# Side-chain swaps in a minibinder against a plant subtilisin-like protein

The target is a subtilisin-like protease fibronectin type-III domain-containing protein from Magnoliopsida: MSTPHLSGIAALLKAAHPNWSPAAIKSAMMTTTNVLNNKGKPITEYTGELANVFTIGAGHVNPTKATNPGLVYDIDMDDYIPFFCGLGYSATEILTITEKQVNCSKITSISERDINYPSFSVVFSPSGPSSFSTKRTVTNVGAANSSYEVEVVEPNGVSVKVEPSMLSFMQVNQKQTYQVTFSIRGAQPSSVSQGHIKWFSGSKYQVRSPIAIFAT

The starting binder is a helical miniprotein of 65 residues: SIKEEIEELVEEHEDELEYVSDNGDEEVLRETFFSFLPGFPPLLLEKLVKVLKHALKIKRRRRRQ

The predicted pose of the binder on its target:
């Protein structure tokens, strides 16, 4: 059973925006949360990155801001098929799950890092690469003729580079893609850490994407 | 704790799939699963996929018998 509070807010967003996908609704809720310390849960806890990544309610959904989020991270159902291919599922298993016949040999697989989720969960392996890049695509559901600048709060021990540093939208529903590169600075991270990427358009829109770095 | 809250969230999604599996057909089960995907943490998606596959196997076995 879902939490009634979150279900109610999602229903309000769907009523206000009947054409929004489930992904757009969840993105709007996640990227506009208030970060509060007065509910008895320390916001600065080192395990808070899991809450920021996995729970919409941990940051206190703000219905007013969620209704007008500016940008959303939309995901089409078909966008998950390359991920299932990357997990090594057979065409029969994917047909069972999705009811779509696919040929994974003709599909470029993706990992979980590349799903268009409104947050970033990053694991650096001791034996793996010390840097990687991923792309995100945002959809303008705010004002036409809008521009967004990026603000980055880097997690401890990790550089975060966002390119480009500005996104411009002439039309509602226009999409723009940006790239994020995560690089270890110095020693391998020994503890979990967090930061964020925020796209903002003046004071009108604030679109905050949490970053969680896992120490393993 | 925050770890316990995350585990609770994952379990709620798994429980909903199991509930729908017991009370709905394959189409309802898939619709429920895909309604979770767009916002569910990607690191944990594999767990939900395993639950879905298991539920579909049981439903198909019951239909054949």
């Amino acid at each position: 059973m879902s939490t009634p509070h979150l279900s109610g807010i999602a229903a309000l967003l769907k009523a206000a925006h009947p054409n929004w996908s489930p992904a757009a609704i969840k993105s709007a809720m996640m990227t506009t949360t208030n970060v509060l310390n007065n509910k008895g849960k320390p916001i600065t806890e080192y395990t808070g990155e899991l809450a920021n990544v996995f729970t919409i309610g941990a940051g206190h959904v703000n219905p007013t801001k969620a209704t007008n989020p500016g940008l959303v991270y939309d995901i089409d159902m078909d966008d998950y098929i390359p991920f299932f291919c990357g997990l090594g599922y057979s065409a029969t298993e994917i047909l069972t799950i999705t009811e779509k016949q696919v040929n994974c040999s003709k599909i470029t697989s993706i990992s979980e890092r590349d799903i268009n989720y409104p947050s970033f969960s990053v694991v650096f392996s001791p034996s793996g690469p010390s840097s990687f890049s991923t792309k995100r695509t945002v959809t303008n559901v705010g004002a036409a003729n809008s521009s967004y600048e990026v603000e980055v709060v880097e997690p401890n021990g990790v550089s975060v580079k966002v390119e480009p540093s500005m996104l411009s939208f002439m039309q509602v529903n226009q999409k723009q893609t940006y790239q994020v590169t995560f690089s270890i600075r110095g020693a391998q991270p020994s503890s979990v850490s967090q930061g964020h990427i925020k796209w903002f358009s003046g004071s009108k829109y604030q679109v905050r994407s949490p970053i969680a770095i896992f120490a393993t | 704790s925050i770890k316990e809250e995350i585990e609770e969230l994952v379990e709620e999604h798994e429980d909903e799939l199991e509930y729908v599996s017991d009370n709905g057909d394959e189409e309802v089960l898939r619709e429920t699963f895909f309604s979770f995907l767009p916002g569910f943490p990607p690191l944990l998606l594999e767990k939900l996929v395993k639950v879905l596959k298991h539920a579909l196997k049981i439903k198909r076995r019951r239909r054949r018998q």

The site is a largely nonpolar patch around the target's Met77, Tyr80, Phe83, Phe84, Ile97 and Tyr117, with the acidic Glu93, Glu99 and Glu112 nearby. The binder covers it with helix 2, helix 3 and the loop between them, while helix 1 reaches the target's Leu50. All structures and outcomes here are computed predictions, and none comes from an assay.

## Trial 1: L52F + L56I

With L52F + L56I, the modelled interface improves greatly over the starting design. Both helix 3 positions keep their partners: Phe52 lies against the target's Ile97, and Ile56 against its Thr96. The binder's Lys53 gains the target's Tyr89, while its Arg60 loses a hydrogen bond to Thr96. The larger ring may cover Ile97 better, but the swaps are not tested separately. Both carry forward.

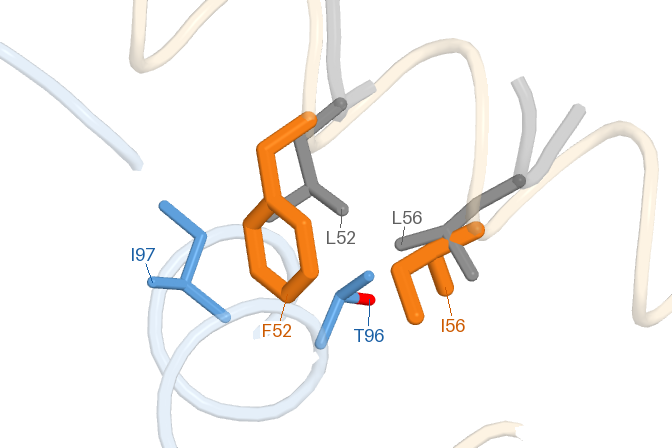
L52F and L56I beside the target's Thr96 and Ile97, with old side chains in gray, new ones in orange and target residues in blue. Dashes in these pictures mark polar contacts in a single prediction; the text counts only contacts that most of the models share.

## Trial 2: E46A + K53L

The modelled interface improves with E46A + K53L. Ala46 keeps the contact that glutamate made with the target's Leu87, without the charge. Leu53 gives up lysine's salt bridge to the target's Glu93, stays against Tyr89 and Ile97, and adds Thr96. Nonpolar side chains plausibly suit these greasy neighbours better. This becomes the best design so far.

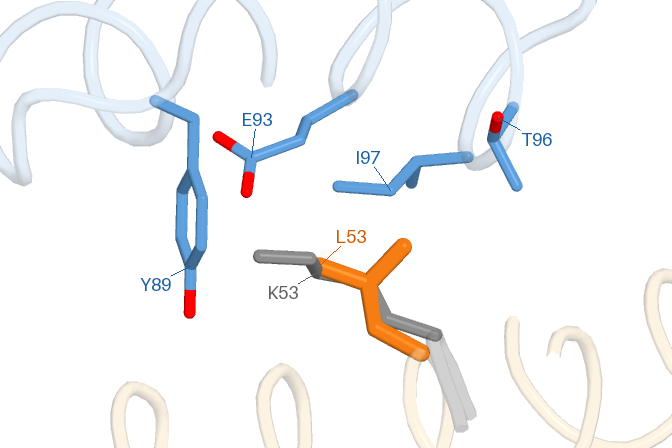
K53L among the target's Tyr89, Glu93, Thr96 and Ile97.

## Trial 3: F40V + P42D

F40V + P42D makes the modelled interface deteriorate sharply, and no reliable pose emerges. In the best design so far, the binder's Phe40 only grazes the target's Tyr117, whereas Pro42, near the start of helix 3, nestles against Glu112, Tyr117 and Ser121. Aspartate there would replace a rigid ring with a negative charge beside an acid. Neither swap is kept.

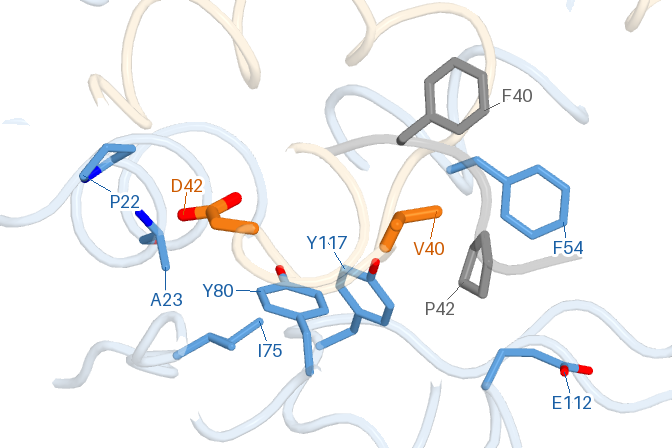
F40V and P42D, laid onto the earlier design's pose, near the target's Phe54, Glu112 and Tyr117.

## Trial 4: S35N + F40V

Under S35N + F40V, the modelled interface deteriorates. Binder position 35 trades a faint contact with the target's Lys26 for one with Pro22, and Val40 still brushes Tyr117. The binder's Leu43 leaves the target's Glu112, but such small shifts do not clearly explain the result. The pair is dropped.

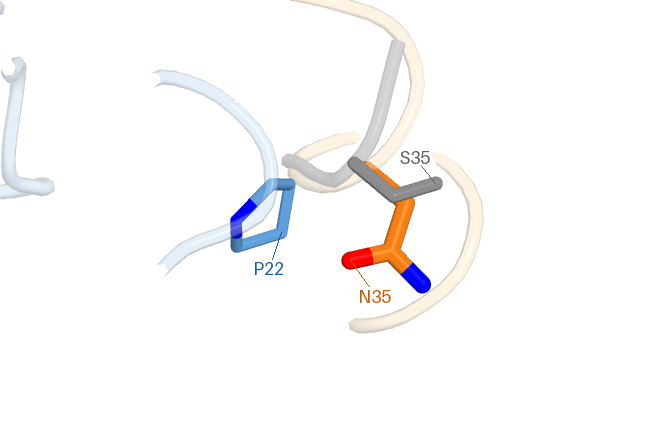
S35N beside the target's Pro22.

## Trial 5: I2L + P42D

I2L + P42D brings a large deterioration of the modelled interface and leaves the binder's placement uncertain. The binder's Ile2 had rested on the target's Leu50, and leucine is a conservative replacement. Suspicion therefore falls on Asp42, shared with trial 3. Both swaps are discarded.

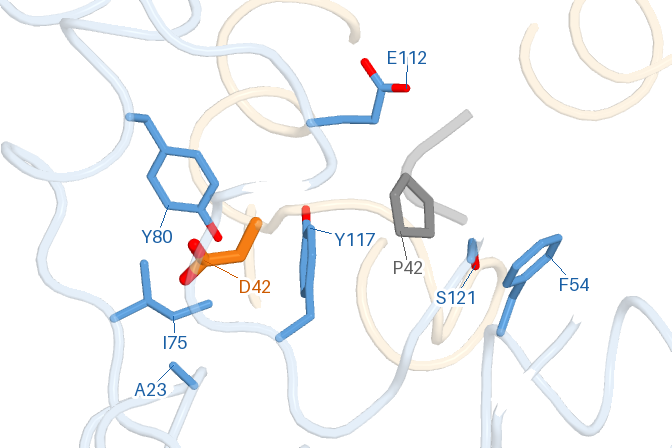
P42D, laid onto the earlier design's pose, near the target's Glu112, Tyr117 and Ser121.

## Trial 6: S35A + L45N

The modelled interface deteriorates markedly with S35A + L45N. Ala35 gains a contact with the target's Pro22. Leu45 had touched the target's Phe83 and Tyr117, but Asn45 retains only Phe83, and the binder's Leu37 loses its backbone hydrogen bond to Tyr117. A polar amide probably fits poorly between these aromatic rings. Neither swap stays.

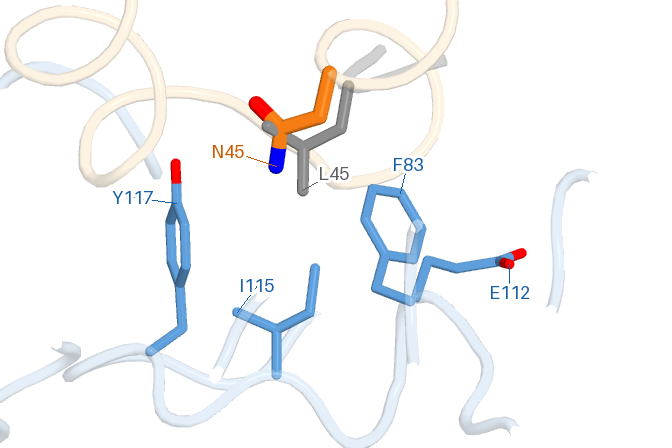
L45N near the target's Phe83, Ile115 and Tyr117.

## Trial 7: L37A + L53F

After L37A + L53F, the modelled interface deteriorates steeply. Ala37 keeps both the contact with the target's Tyr80 and the backbone bond to Tyr117, though with much less side chain to bury. Phe53 reaches the target's Glu93 and Ile94 but leaves Thr96. A cavity at 37 or crowding at 53 could be responsible, and both leucines remain.

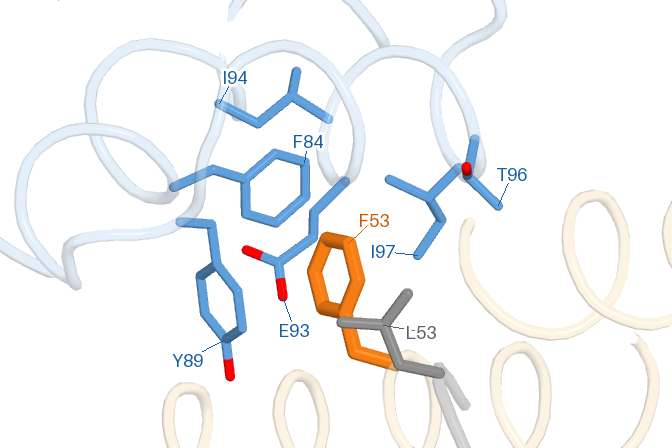
L53F among the target's Tyr89, Glu93, Ile94, Thr96 and Ile97.

## Trial 8: I6L + H13K + V49T + R63D

With I6L + H13K + V49T + R63D, the modelled interface improves. Only position 49 touches the target consistently, and threonine, shaped much like valine, keeps its contacts with the target's Phe84 and Tyr89. The binder's Leu53 picks up the target's Glu93, while Leu43 loses Glu112. The contacts offer no clear explanation, and all four swaps enter the best design so far.

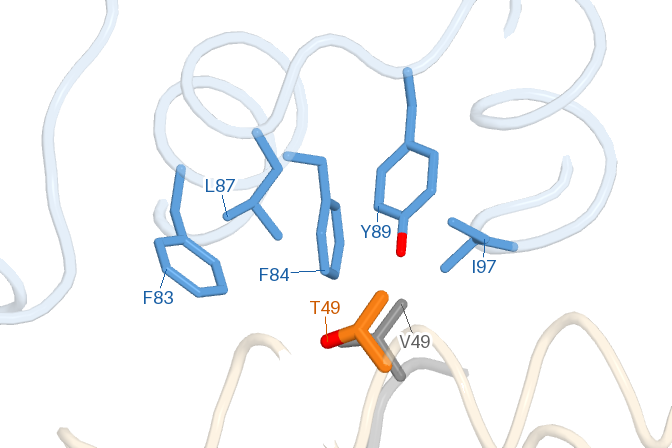
V49T beside the target's Phe84, Leu87 and Tyr89.

## Trial 9: L6H + F40M + F52W + K57L

L6H + F40M + F52W + K57L causes the modelled interface to deteriorate. His6 skims the target's Ala51, Met40 makes no lasting contact, and Trp52 spreads from the target's Ile97 onto Thr96. Leu57 cannot form lysine's salt bridge to the target's Glu93, and the binder's Arg60 loses its hydrogen bond to Thr96, which it had regained. These polar losses may outweigh the extra packing. The set is dropped.

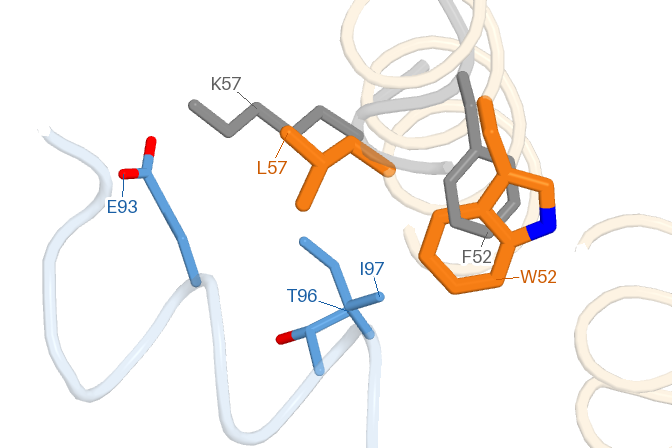
F52W and K57L near the target's Glu93, Thr96 and Ile97.

## Trial 10: F40V + P42D

Applied to the updated design, F40V + P42D again makes the modelled interface deteriorate greatly. This time there is a pose to inspect. Val40 still grazes the target's Tyr117. Asp42 touches Tyr117 and hydrogen-bonds to the target's Ser121, but lacks proline's contacts with Phe54 and Glu112. The new bond apparently cannot replace that snug fit, and the pair is not kept.

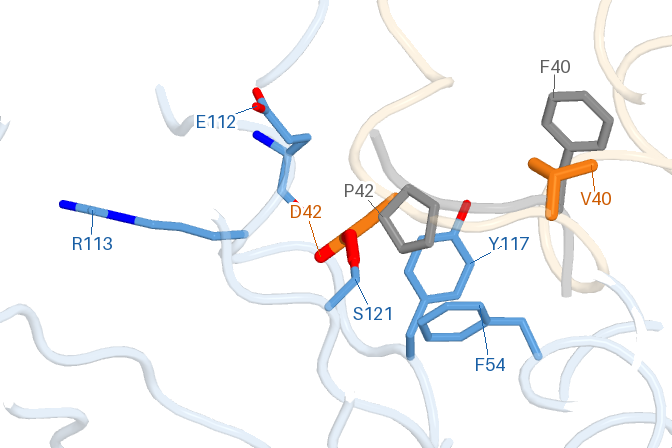
F40V and P42D near the target's Phe54, Glu112, Tyr117 and Ser121.

## Trial 11: F34Y + P38Y + P42K + T49W

The modelled interface deteriorates heavily under F34Y + P38Y + P42K + T49W, with no trustworthy pose. All four positions had been packed against the target, including Phe34 on the target's Met77, Phe84 and Ile97, and Pro38 on its Pro22, Ala23 and Lys26. Every replacement is larger, so crowding is plausible, as is the loss of the prolines' rigidity. None carries forward.

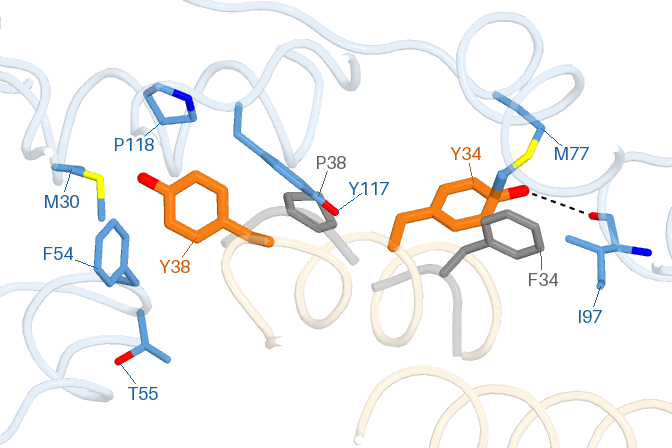
F34Y and P38Y with the target's Phe54, Met77, Ile97 and Tyr117.

## Trial 12: P38K + P42E

P38K + P42E produces a large deterioration in the modelled interface. Lys38 only brushes the target's Pro22 and Lys26, where proline sat firmly. Glu42 brings its charge close to the target's Glu112 and loses Phe54, Tyr117 and Ser121. Since lysine at 42 also accompanied a large loss, shape may matter there as well as charge. The prolines stay.

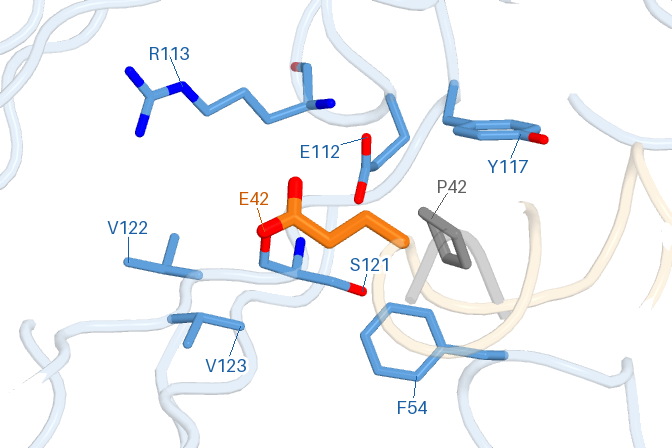
P42E near the target's Phe54, Glu112, Tyr117 and Ser121.

## Trial 13: E27R + F33E + A46D + I56M

With E27R + F33E + A46D + I56M, the modelled interface deteriorates severely and no dependable pose is found. Arg27 could have relieved repulsion from the target's Glu99, and Met56 remains nonpolar at the position facing Thr96. However, Glu33 would put an acid near the target's Phe84 and Ile97, and Asp46 another against Leu87. Burying those charges is a likely cost. All four are discarded.

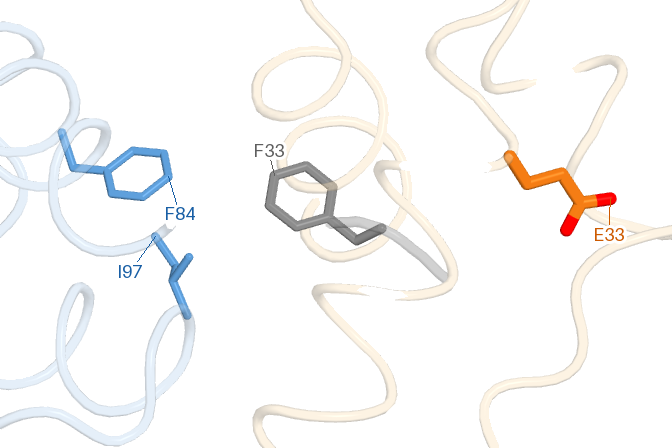
F33E, laid onto the earlier design's pose, beside the target's Phe84 and Ile97.

## Trial 14: I2L + E5A

I2L + E5A leaves the modelled interface essentially unchanged. Leu2 keeps the target's Leu50 and adds Phe214, while Ala5 removes a like-charge approach to its Glu49. This end of helix 1 seems tolerant, which further implicates Asp42 in trial 5. The best design so far stands.

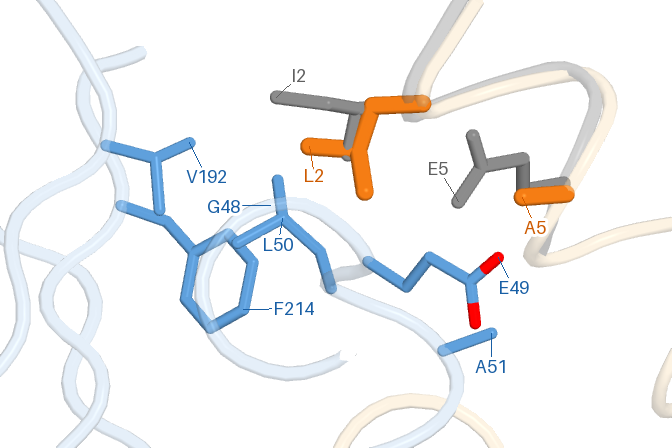
I2L and E5A near the target's Glu49, Leu50 and Phe214.

## Trial 15: L45K + F52Y

The modelled interface deteriorates drastically with L45K + F52Y, and the binder has no reliable placement. Lysine would bring a charge to where Leu45 meets the target's Phe83 and Tyr117, and tyrosine would add a hydroxyl to the ring lying on Ile97. Either could be costly to shield from water. Both are dropped.

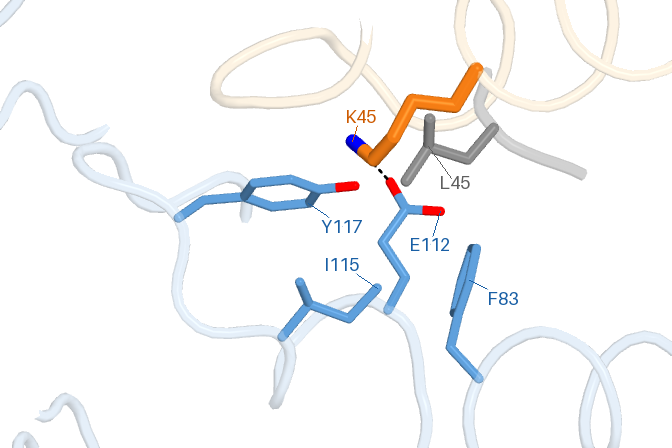
L45K near the target's Phe83, Glu112, Ile115 and Tyr117.

## Trial 16: E27Q + R30I + L37K + L45I

E27Q + R30I + L37K + L45I makes the modelled interface deteriorate greatly, without a credible pose. Gln27 removes a charge near the target's Glu99. Ile30, however, cannot reproduce arginine's salt bridge to Glu99 or its hydrogen bonds to the backbone of Thr96 and Ile97. Lys37 would set a charge against the target's Tyr80, and Ile45 alters the shape meeting Phe83. The causes cannot be separated, and none of the swaps is kept.

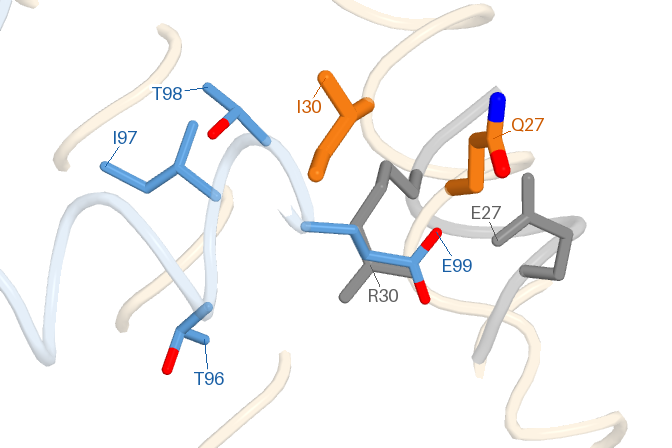
E27Q and R30I, laid onto the earlier design's pose, near the target's Thr96, Ile97 and Glu99.

## Trial 17: I2F + L9I + P38D + F52I

Under I2F + L9I + P38D + F52I, the modelled interface deteriorates substantially. Phe2 adds the target's Phe214, Ile9 shifts from Ala51 to Leu50, and Ile52 stays on Ile97. Asp38 hydrogen-bonds to the target's Tyr80 but abandons Pro22, Ala23 and Lys26. The binder's Lys57 and Arg60 also lose their polar links. Proline's packing again looks hard to replace, though it is not isolated here. The set is discarded.

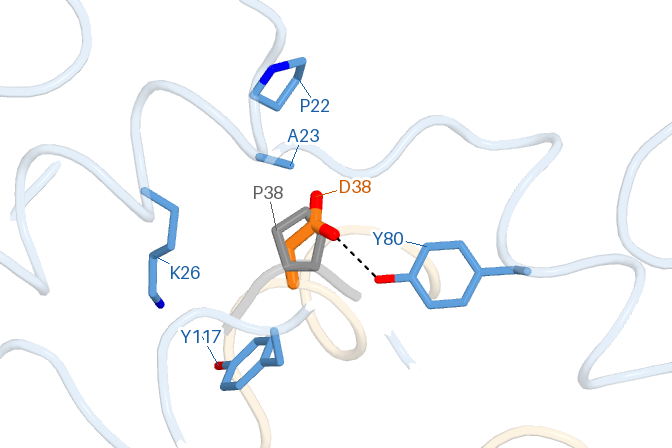
P38D near the target's Pro22, Ala23, Lys26 and Tyr80.

## The resulting design

The best design overall comes from trial 8: SIKEELEELVEEKEDELEYVSDNGDEEVLRETFFSFLPGFPPLLLAKLTKVFLHAIKIKRRRDRQ

It carries I6L + H13K + E46A + V49T + L52F + K53L + L56I + R63D. Its modelled interface is greatly improved over the start and is predicted with confidence.

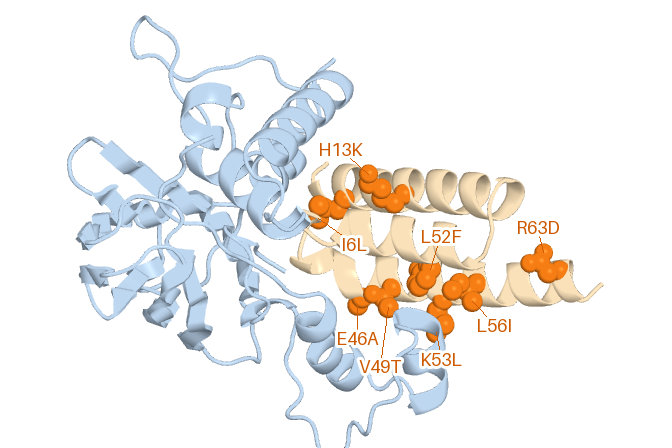
The final complex, with the target pale blue, the binder pale orange and side chains that differ from the start as orange spheres.

## What this target wants from a binder

Because the swaps come in groups, preferences at single positions are inferences. The predictions favor a closely fitted nonpolar core: the binder's Phe34 on the target's Met77 and Phe84, Leu37 on Tyr80, and Leu45 on Phe83 and Tyr117. They also favor proline at binder positions 38 and 42, against the target's Pro22 and Tyr117 respectively.

Further along helix 3, the preferred side chains are a small, uncharged one at 46, threonine or valine at 49, phenylalanine at 52, leucine at 53 and isoleucine at 56. Together these cover the target's surface from Phe84 to Ile97. At the rim, the favored design keeps the binder's Arg30 and Lys57 paired with the target's Glu99 and Glu93, and Arg60 bonded to Thr96.

The predictions argue against replacing either proline, above all with an acid at 42. They also disfavor charges or amides in the nonpolar core, and extra bulk at 49 or 53. Added contacts from the start of helix 1 bring no evident predicted gain.